The target is a cupin domain-containing protein from Bordetella.

Target sequence: MAMHHARSGELIDLRPLGESLRETVSQALVRADHLEVMRLVLPRDQQLPSHAIDASAITIQCLEGAVMLTAQDTTQRMPAGTLVYLAPGVAHAVKALEDSTLLVTLMLARP

Starting nanobody, numbered sequentially along the chain: ELQLVESGGGLVQAGGSLTVSCAASGFTISDYSVGWSRQAPGKERELVAYISLLGIAFYEDTVKGRFTISRDNAKNTLYLQMNSLKPEDTAMYYCARLWGGDGKNAYWGQGTQVTVSG

The predicted pose of the binder on its target:
Amino acid sequence: MAMHHARSGELIDLRPLGESLRETVSQALVRADHLEVMRLVLPRDQQLPSHAIDASAITIQCLEGAVMLTAQDTTQRMPAGTLVYLAPGVAHAVKALEDSTLLVTLMLARP
Amino acid sequence: ELQLVESGGGLVQAGGSLTVSCAASGFTISDYSVGWSRQAPGKERELVAYISLLGIAFYEDTVKGRFTISRDNAKNTLYLQMNSLKPEDTAMYYCARLWGGDGKNAYWGQGTQVTVSG
């Protein structure tokens, strides 16, 4: 059986994981022709190293917890309920300040 | 010329381990989502592991905890370490450069056979 991703019209539960967070792995939620959506689980102090995606614009939404986002020579705290847009090619790095989950959406450009 | 060349397949006993490799040329693997699909006889090809554009690995449920995908950007090479192999893992394993969806528009190589005997 292939990886399970949400079908068109299927609801995805994005409520905070709470106590289950440290037992939950990051998950790909949607893989469509022009869109990819994932939930990332970052225990406190975990980092996503600096990365740039030339092929995709990206949004990062903090669902739970708080992270530090470094991009475009600026470092900003992103608490739950905030979202950032990053243009294609913008390097960014993320470090969890506390146990956090992020919703990341990629707008996939053509190959 | 875009090429994906898989290697490292073979015969292994159940419970054993095997690493398959994929040498990529014609593109830089760190610029794409890349992964491994497999196809057993009589079954549809299924994506079993991939590294997203963010560099995060995702796995099909039946291989979680047993398989590890990784890449070496300096060698432009993708790997799949397979542990605790089961007869059900027997398949042709394909390296893929992925584009959206569940692999419909993927580019992939010729594959390497992995056979797990019981």

Nothing here is measured: every structure and every effect on binding is a computed prediction.

## Variant 1: Y50W+L54M

Judged against the starting design, our first template, Y50W+L54M has a looser predicted hold on the target. In the template's CDR2 loop, Y50 lies against target M3 and R31 and hydrogen-bonds to E36, while L54 sits among target M38, I53, I58 and V104. Tryptophan lacks tyrosine's hydroxyl and methionine lacks leucine's branching, but the variant cannot be placed reliably, so the cause remains open.

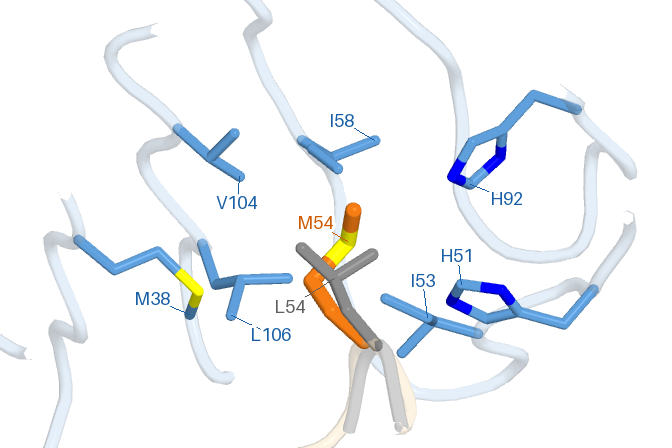
L54M beside target M38, I53, I58 and V104, with the old side chain gray, the new one orange and target residues blue. In every panel, a dashed line is a polar contact in that particular model; the text counts only contacts that most of the models share.

## Variant 2: S33Q+F58H+N105L

For S33Q+F58H+N105L, predicted binding worsens sharply, and no clear binding position emerges. Binder S33 in CDR1 and N105 in CDR3 only graze the target, whereas F58 in CDR2 covers target S26, Q27, A28 and M38. The smaller, more polar histidine may suit that patch poorly, although its effect is not isolated.

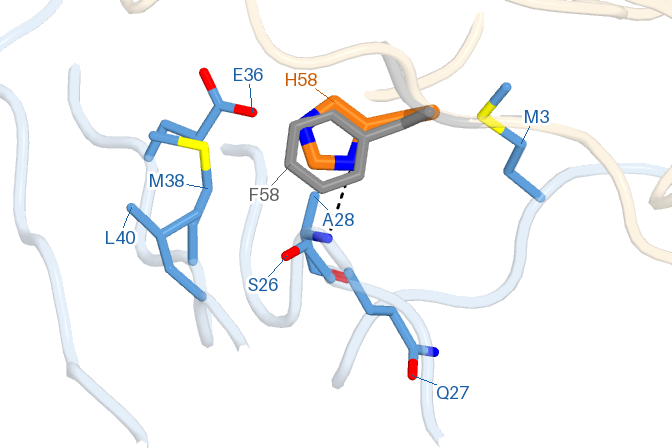
F58H beside target S26, Q27, A28 and M38.

## Variant 3: L54A+G101S

If tested, L54A+G101S is expected to come out ahead of the template. Alanine gives up most of leucine's hydrophobic contacts but retains target M38, and its backbone hydrogen-bonds to target H51. In CDR3, G101's backbone bonds to target R31 and A32 give way to a hydrogen bond from serine to target D33. Either substitution could supply the gain, and both pass into the new template.

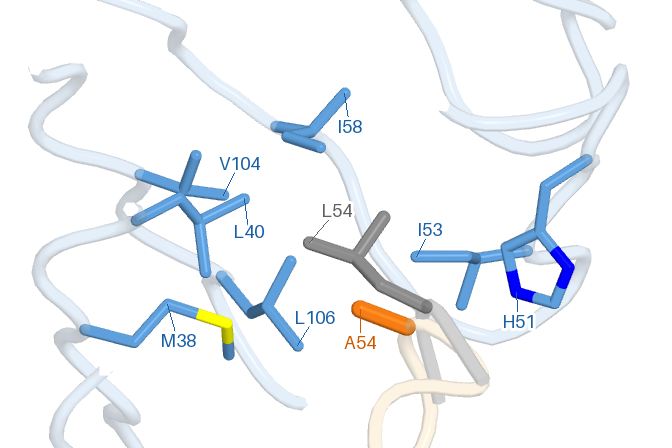
L54A beside target M38, H51, I53 and V104.

## Variant 4: D31S+S33R

With D31S+S33R, the binder is predicted to grip far worse. Both positions lie in CDR1: D31 has no lasting contact, and S33 just brushes target R31 and E36. The pair removes a negative charge and adds a bulky positive one, but with no dependable model of the complex, the contacts do not explain the loss.

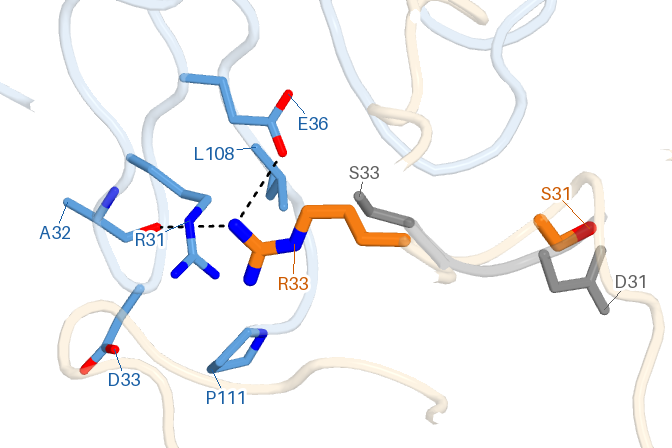
D31S+S33R near target R31, D33 and E36.

## Variant 5: A54G+G100A

According to the model, A54G+G100A greatly decreases binding and leaves the binder's placement uncertain. Glycine removes the methyl group that A54 rests on target M38. In CDR3, alanine adds a methyl where G100's backbone bonds to target R31. Loosening one loop or restricting the other could disturb the fit.

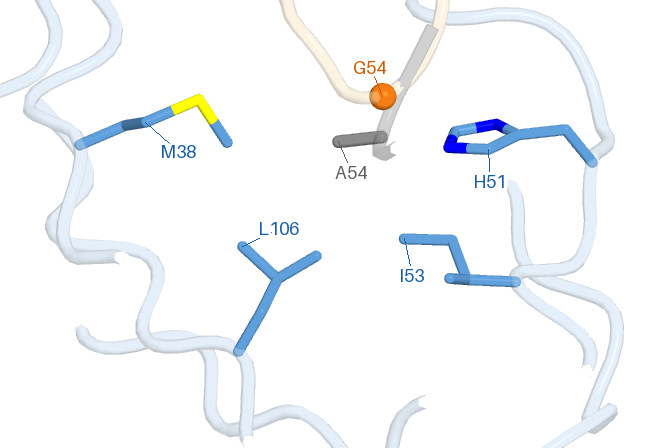
A54G beside target M38, H51, I53 and L106.

## Variant 6: A54L+W99R+N105P

Compared with the template, A54L+W99R+N105P has a much looser modelled hold. Leucine recovers its hydrophobic contacts and keeps the backbone bond to target H51. In CDR3, however, W99's packing against target L108 and R110 gives way to an arginine that only skims target R31, A32 and D33, and P105 makes no steady contact.

Elsewhere, binder S33 gains a hydrogen bond to target E36, and binder K64 leaves target V25. The restored packing apparently cannot offset the other changes.

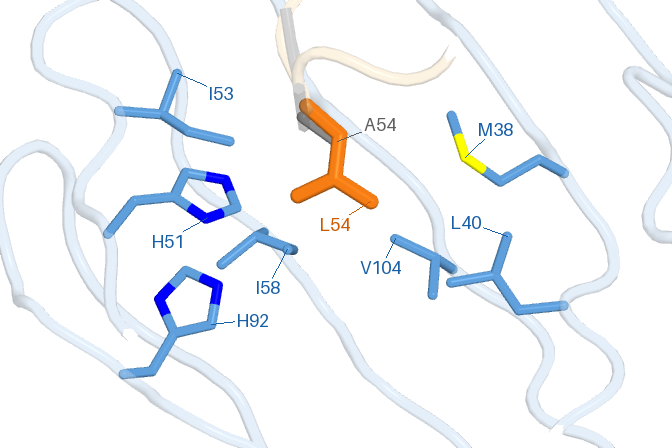
A54L among target M38, H51, I53, I58 and V104.

## Variant 7: S33R+F58P

Under S33R+F58P, computed binding falls steeply, with no settled arrangement of the two proteins. Arginine replaces a lightly engaged serine, while proline removes the aromatic ring covering target S26 to A28 and M38. Proline also lacks a backbone NH and may distort the binder's strand.

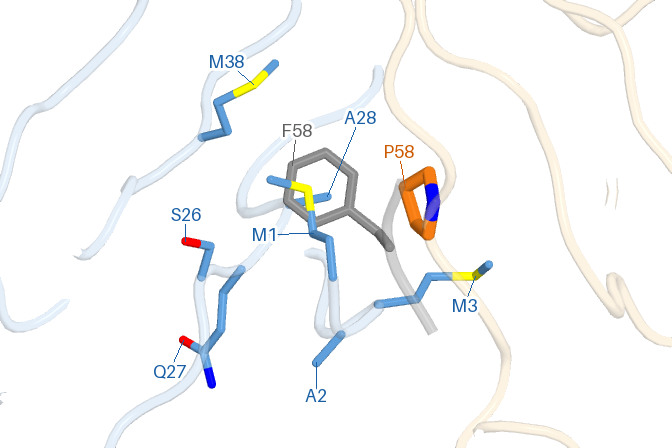
F58P beside target S26, Q27, A28 and M38.

## Variant 8: I56V+F58P

In a test, I56V+F58P would be expected to finish far behind the template. Valine shortens the CDR2 side chain that meets target L40, and the F58 ring is again missing. No trustworthy complex is obtained, but a second large loss involving F58P casts suspicion on the proline.

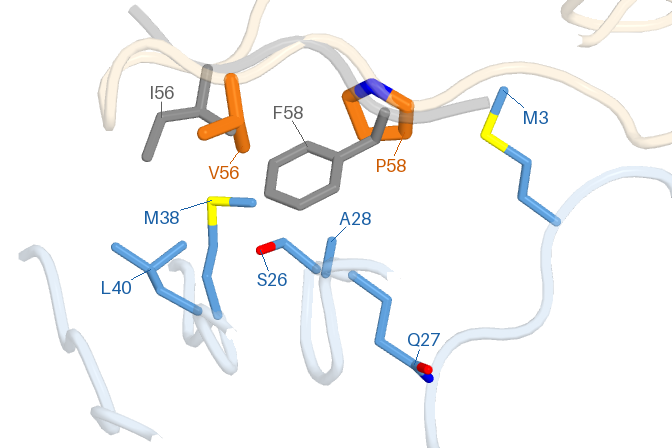
I56V+F58P near target S26, A28, M38 and L40.

## Variant 9: A54I+W99E+G100W

With A54I+W99E+G100W, the predicted grip is much worse. Larger side chains replace A54, beside target M38, and G100, beside target R31, while a carboxylate replaces the ring lying on target L108 and R110. Crowding and lost packing are both plausible, but the new contacts cannot be assigned.

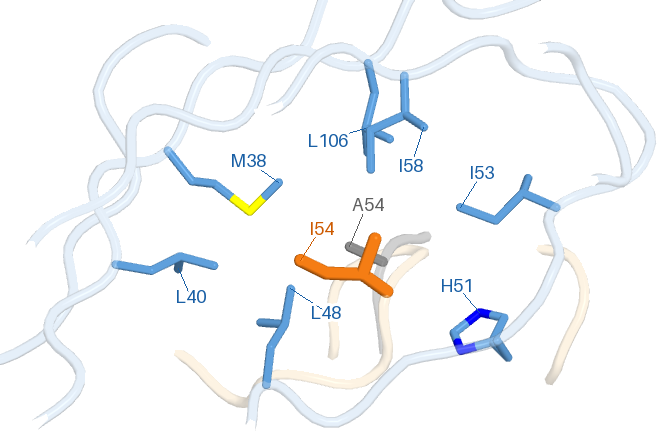
A54I beside target M38, H51 and I53.

## Variant 10: S33R+G103D

The model indicates that S33R+G103D decreases binding. Unlike serine, arginine forms a salt bridge with target E36 and a hydrogen bond to the target A32 backbone, but it also presses against the positively charged target R31. Binder position 103 in CDR3 has no stable contact before or after. Binder L53 gains target L108, while binder E60 loses target M3. Charge repulsion may offset the new bonds, or the aspartate may carry an indirect cost.

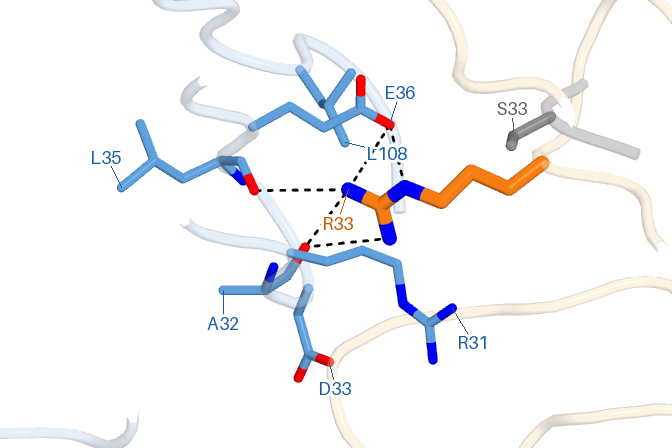
S33R beside target R31, A32 and E36.

## Variant 11: L53N+G100A+N105S

Set against the template, L53N+G100A+N105S has a far weaker predicted hold, and its position on the target is unresolved. Binder L53 in CDR2 normally rests on target I53, a nonpolar partner ill suited to asparagine. G100A again alters a residue whose backbone bonds to target R31, while N105S changes a marginal contact. Their separate costs are unknown.

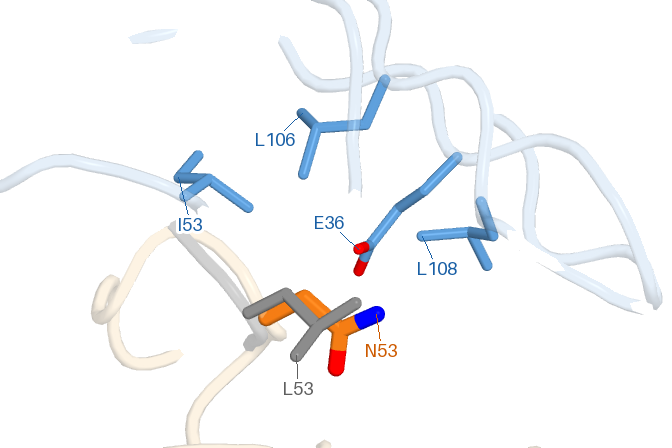
L53N near target E36, I53, L106 and L108.

## Variant 12: F58P+N105Y

For F58P+N105Y, modelled binding worsens greatly. Tyrosine enlarges a side chain that scarcely reaches target D33 and R110, but no reliable structure shows where it goes. Losing F58's packing on target S26 to A28 and M38 is the likelier cause, given variants 7 and 8.

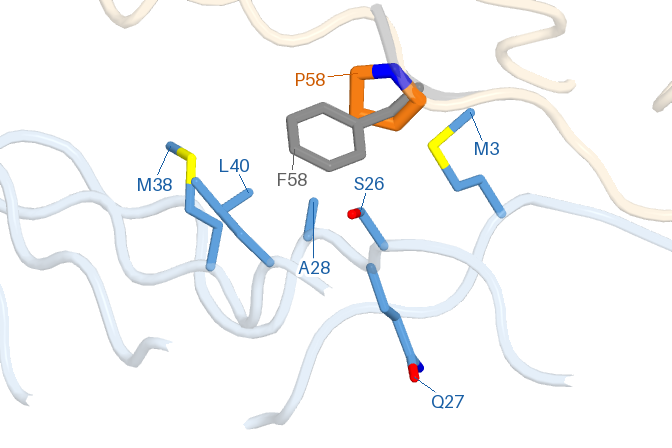
F58P overlaid on the template's pose, beside target S26, Q27, A28 and M38.

## Variant 13: Y50K+Y59V+S101F

If tested, Y50K+Y59V+S101F is expected to trail the template by a wide margin. Lysine puts a positive charge where Y50 meets target M3 and R31, valine alters a faint CDR2 contact with target M3, and phenylalanine cannot reproduce serine's hydrogen bond to target D33. Any of these may contribute, as the variant finds no convincing placement.

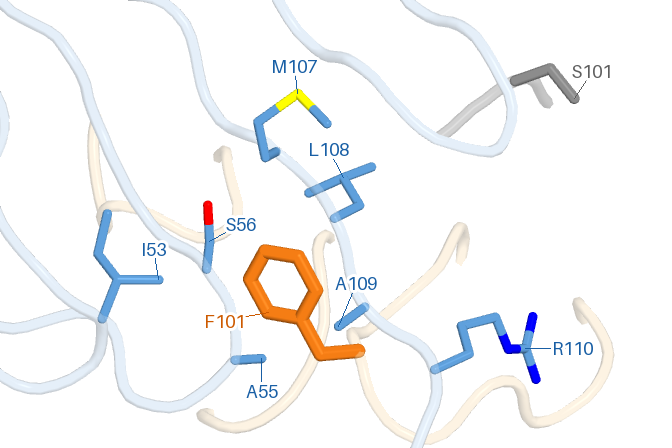
S101F overlaid on the template's pose, with target I53, L108 and R110.

## Variant 14: S33R+I56V

With S33R+I56V, the binder is computed to grip far less well. Arginine reaches beyond serine to pair with target E36, touch L108 and bond to the A32 and D33 backbones, yet it again sits close to target R31. Valine shifts from target L40 to M38, and binder F58 loses target S26.

Binder L53 gains contact with target L108, and binder G100 bonds to target D33. Repulsion or disturbed CDR2 packing may outweigh all these additions.

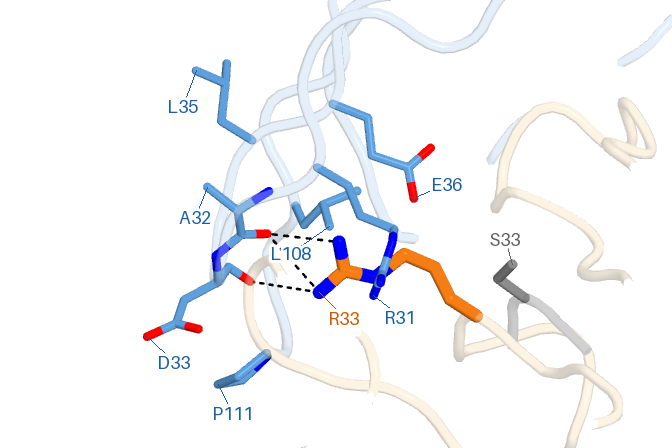
S33R among target R31, A32, D33, E36 and L108.

## Variant 15: Y50E+N105Q

According to the model, Y50E+N105Q reduces binding. Glutamate keeps tyrosine's contact with target M3, hydrogen-bonds to H5 and forms a salt bridge with R31, while Q105 has no steady partner. Binder S33, L53 and S101 gain contacts, but A54 loses target M38 and G100 loses its bond to target R31. The new charge pair may not repay these losses and the removal of the aromatic ring.

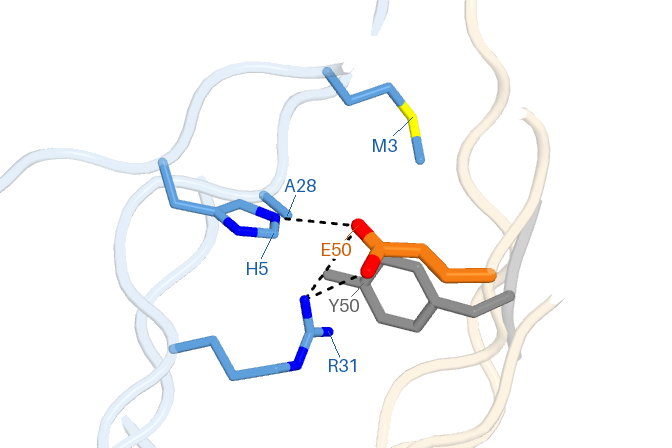
Y50E beside target M3, H5 and R31.

## Variant 16: Y50Q+K104S

Judged against the template, the predicted hold of Y50Q+K104S is much looser, with no well-defined complex. Glutamine removes the ring lying against target M3 and R31, and serine removes a CDR3 positive charge at the fringe of target D33. Every replacement of Y50 has accompanied a loss, suggesting that tyrosine fits this site, although none was made alone.

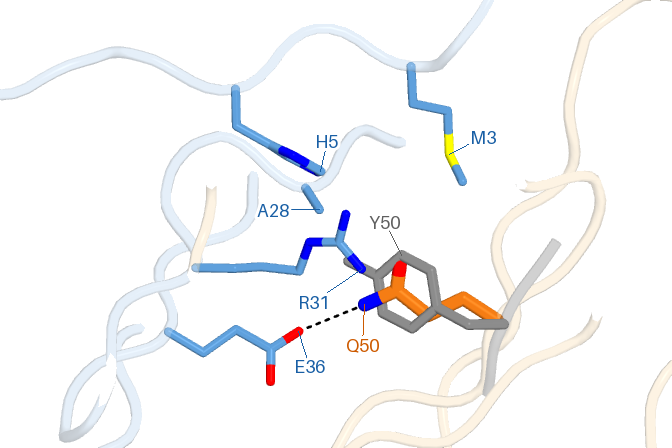
Y50Q beside target M3, H5, R31 and E36.

## Variant 17: S33R+W99G+N105Y

For S33R+W99G+N105Y, predicted binding improves greatly, and all three substitutions are kept. Where serine barely reached, R33 forms a salt bridge with target E36, lies against L108 and bonds to the A32 and D33 backbones. G99 surrenders tryptophan's packing on target L108 and R110 but bonds through its backbone to target R31. Y105 turns a glancing contact into packing against target D33 and P111. Binder L53 adds contacts with target E36 and L108, and G100 bonds to target D33.

Unlike in variants 10 and 14, the arginine no longer crowds target R31. Removing the tryptophan may give it room to settle, although no variant isolates this effect.

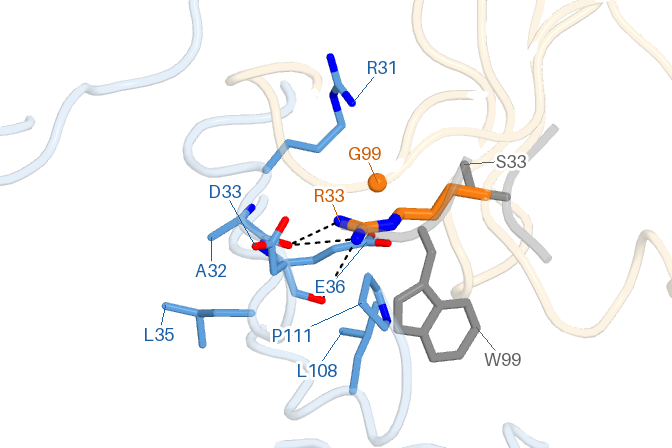
S33R+W99G among target R31, A32, D33, E36 and L108.

## What the target wants from a binder

The best design is variant 17, which carries S33R+L54A+W99G+G101S+N105Y and is predicted to bind far better than the starting nanobody.

Final sequence: ELQLVESGGGLVQAGGSLTVSCAASGFTISDYRVGWSRQAPGKERELVAYISLAGIAFYEDTVKGRFTISRDNAKNTLYLQMNSLKPEDTAMYYCARLGGSDGKYAYWGQGTQVTVSG

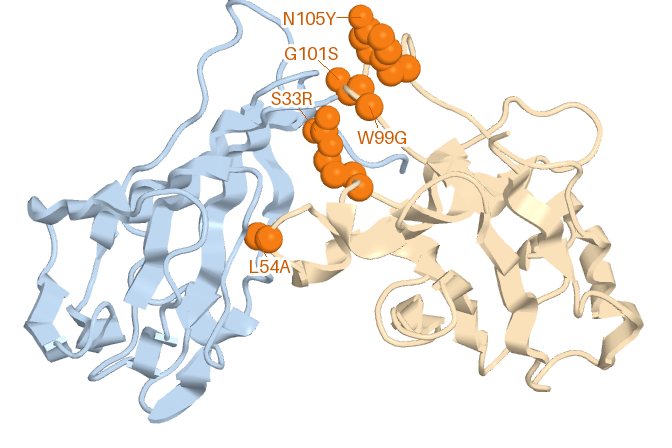
The final complex, with the target pale blue, the binder pale orange and side chains that differ from the start as orange spheres.

The predictions favor a largely nonpolar CDR2 face: aromatic Y50 against target M3 and R31, aromatic F58 over target S26 to A28 and M38, aliphatic L53 against target I53 and L108, and I56 against target L40. Alanine suffices at binder position 54, where the backbone bonds to target H51.

Around target R31 to E36, they favor a combination: arginine at binder position 33, small CDR3 residues (G99, G100 and S101) whose backbones make hydrogen bonds, and tyrosine at 105. Every variant that combines the arginine with W99 is predicted to bind less well than its template.

The predictions discourage proline or histidine at binder position 58, replacement of Y50, a polar residue at 53, added bulk at 100 and positive charge pressed against target R31. Because all substitutions come in groups, these preferences are inferences about combinations, and a new salt bridge alone does not ensure better predicted binding.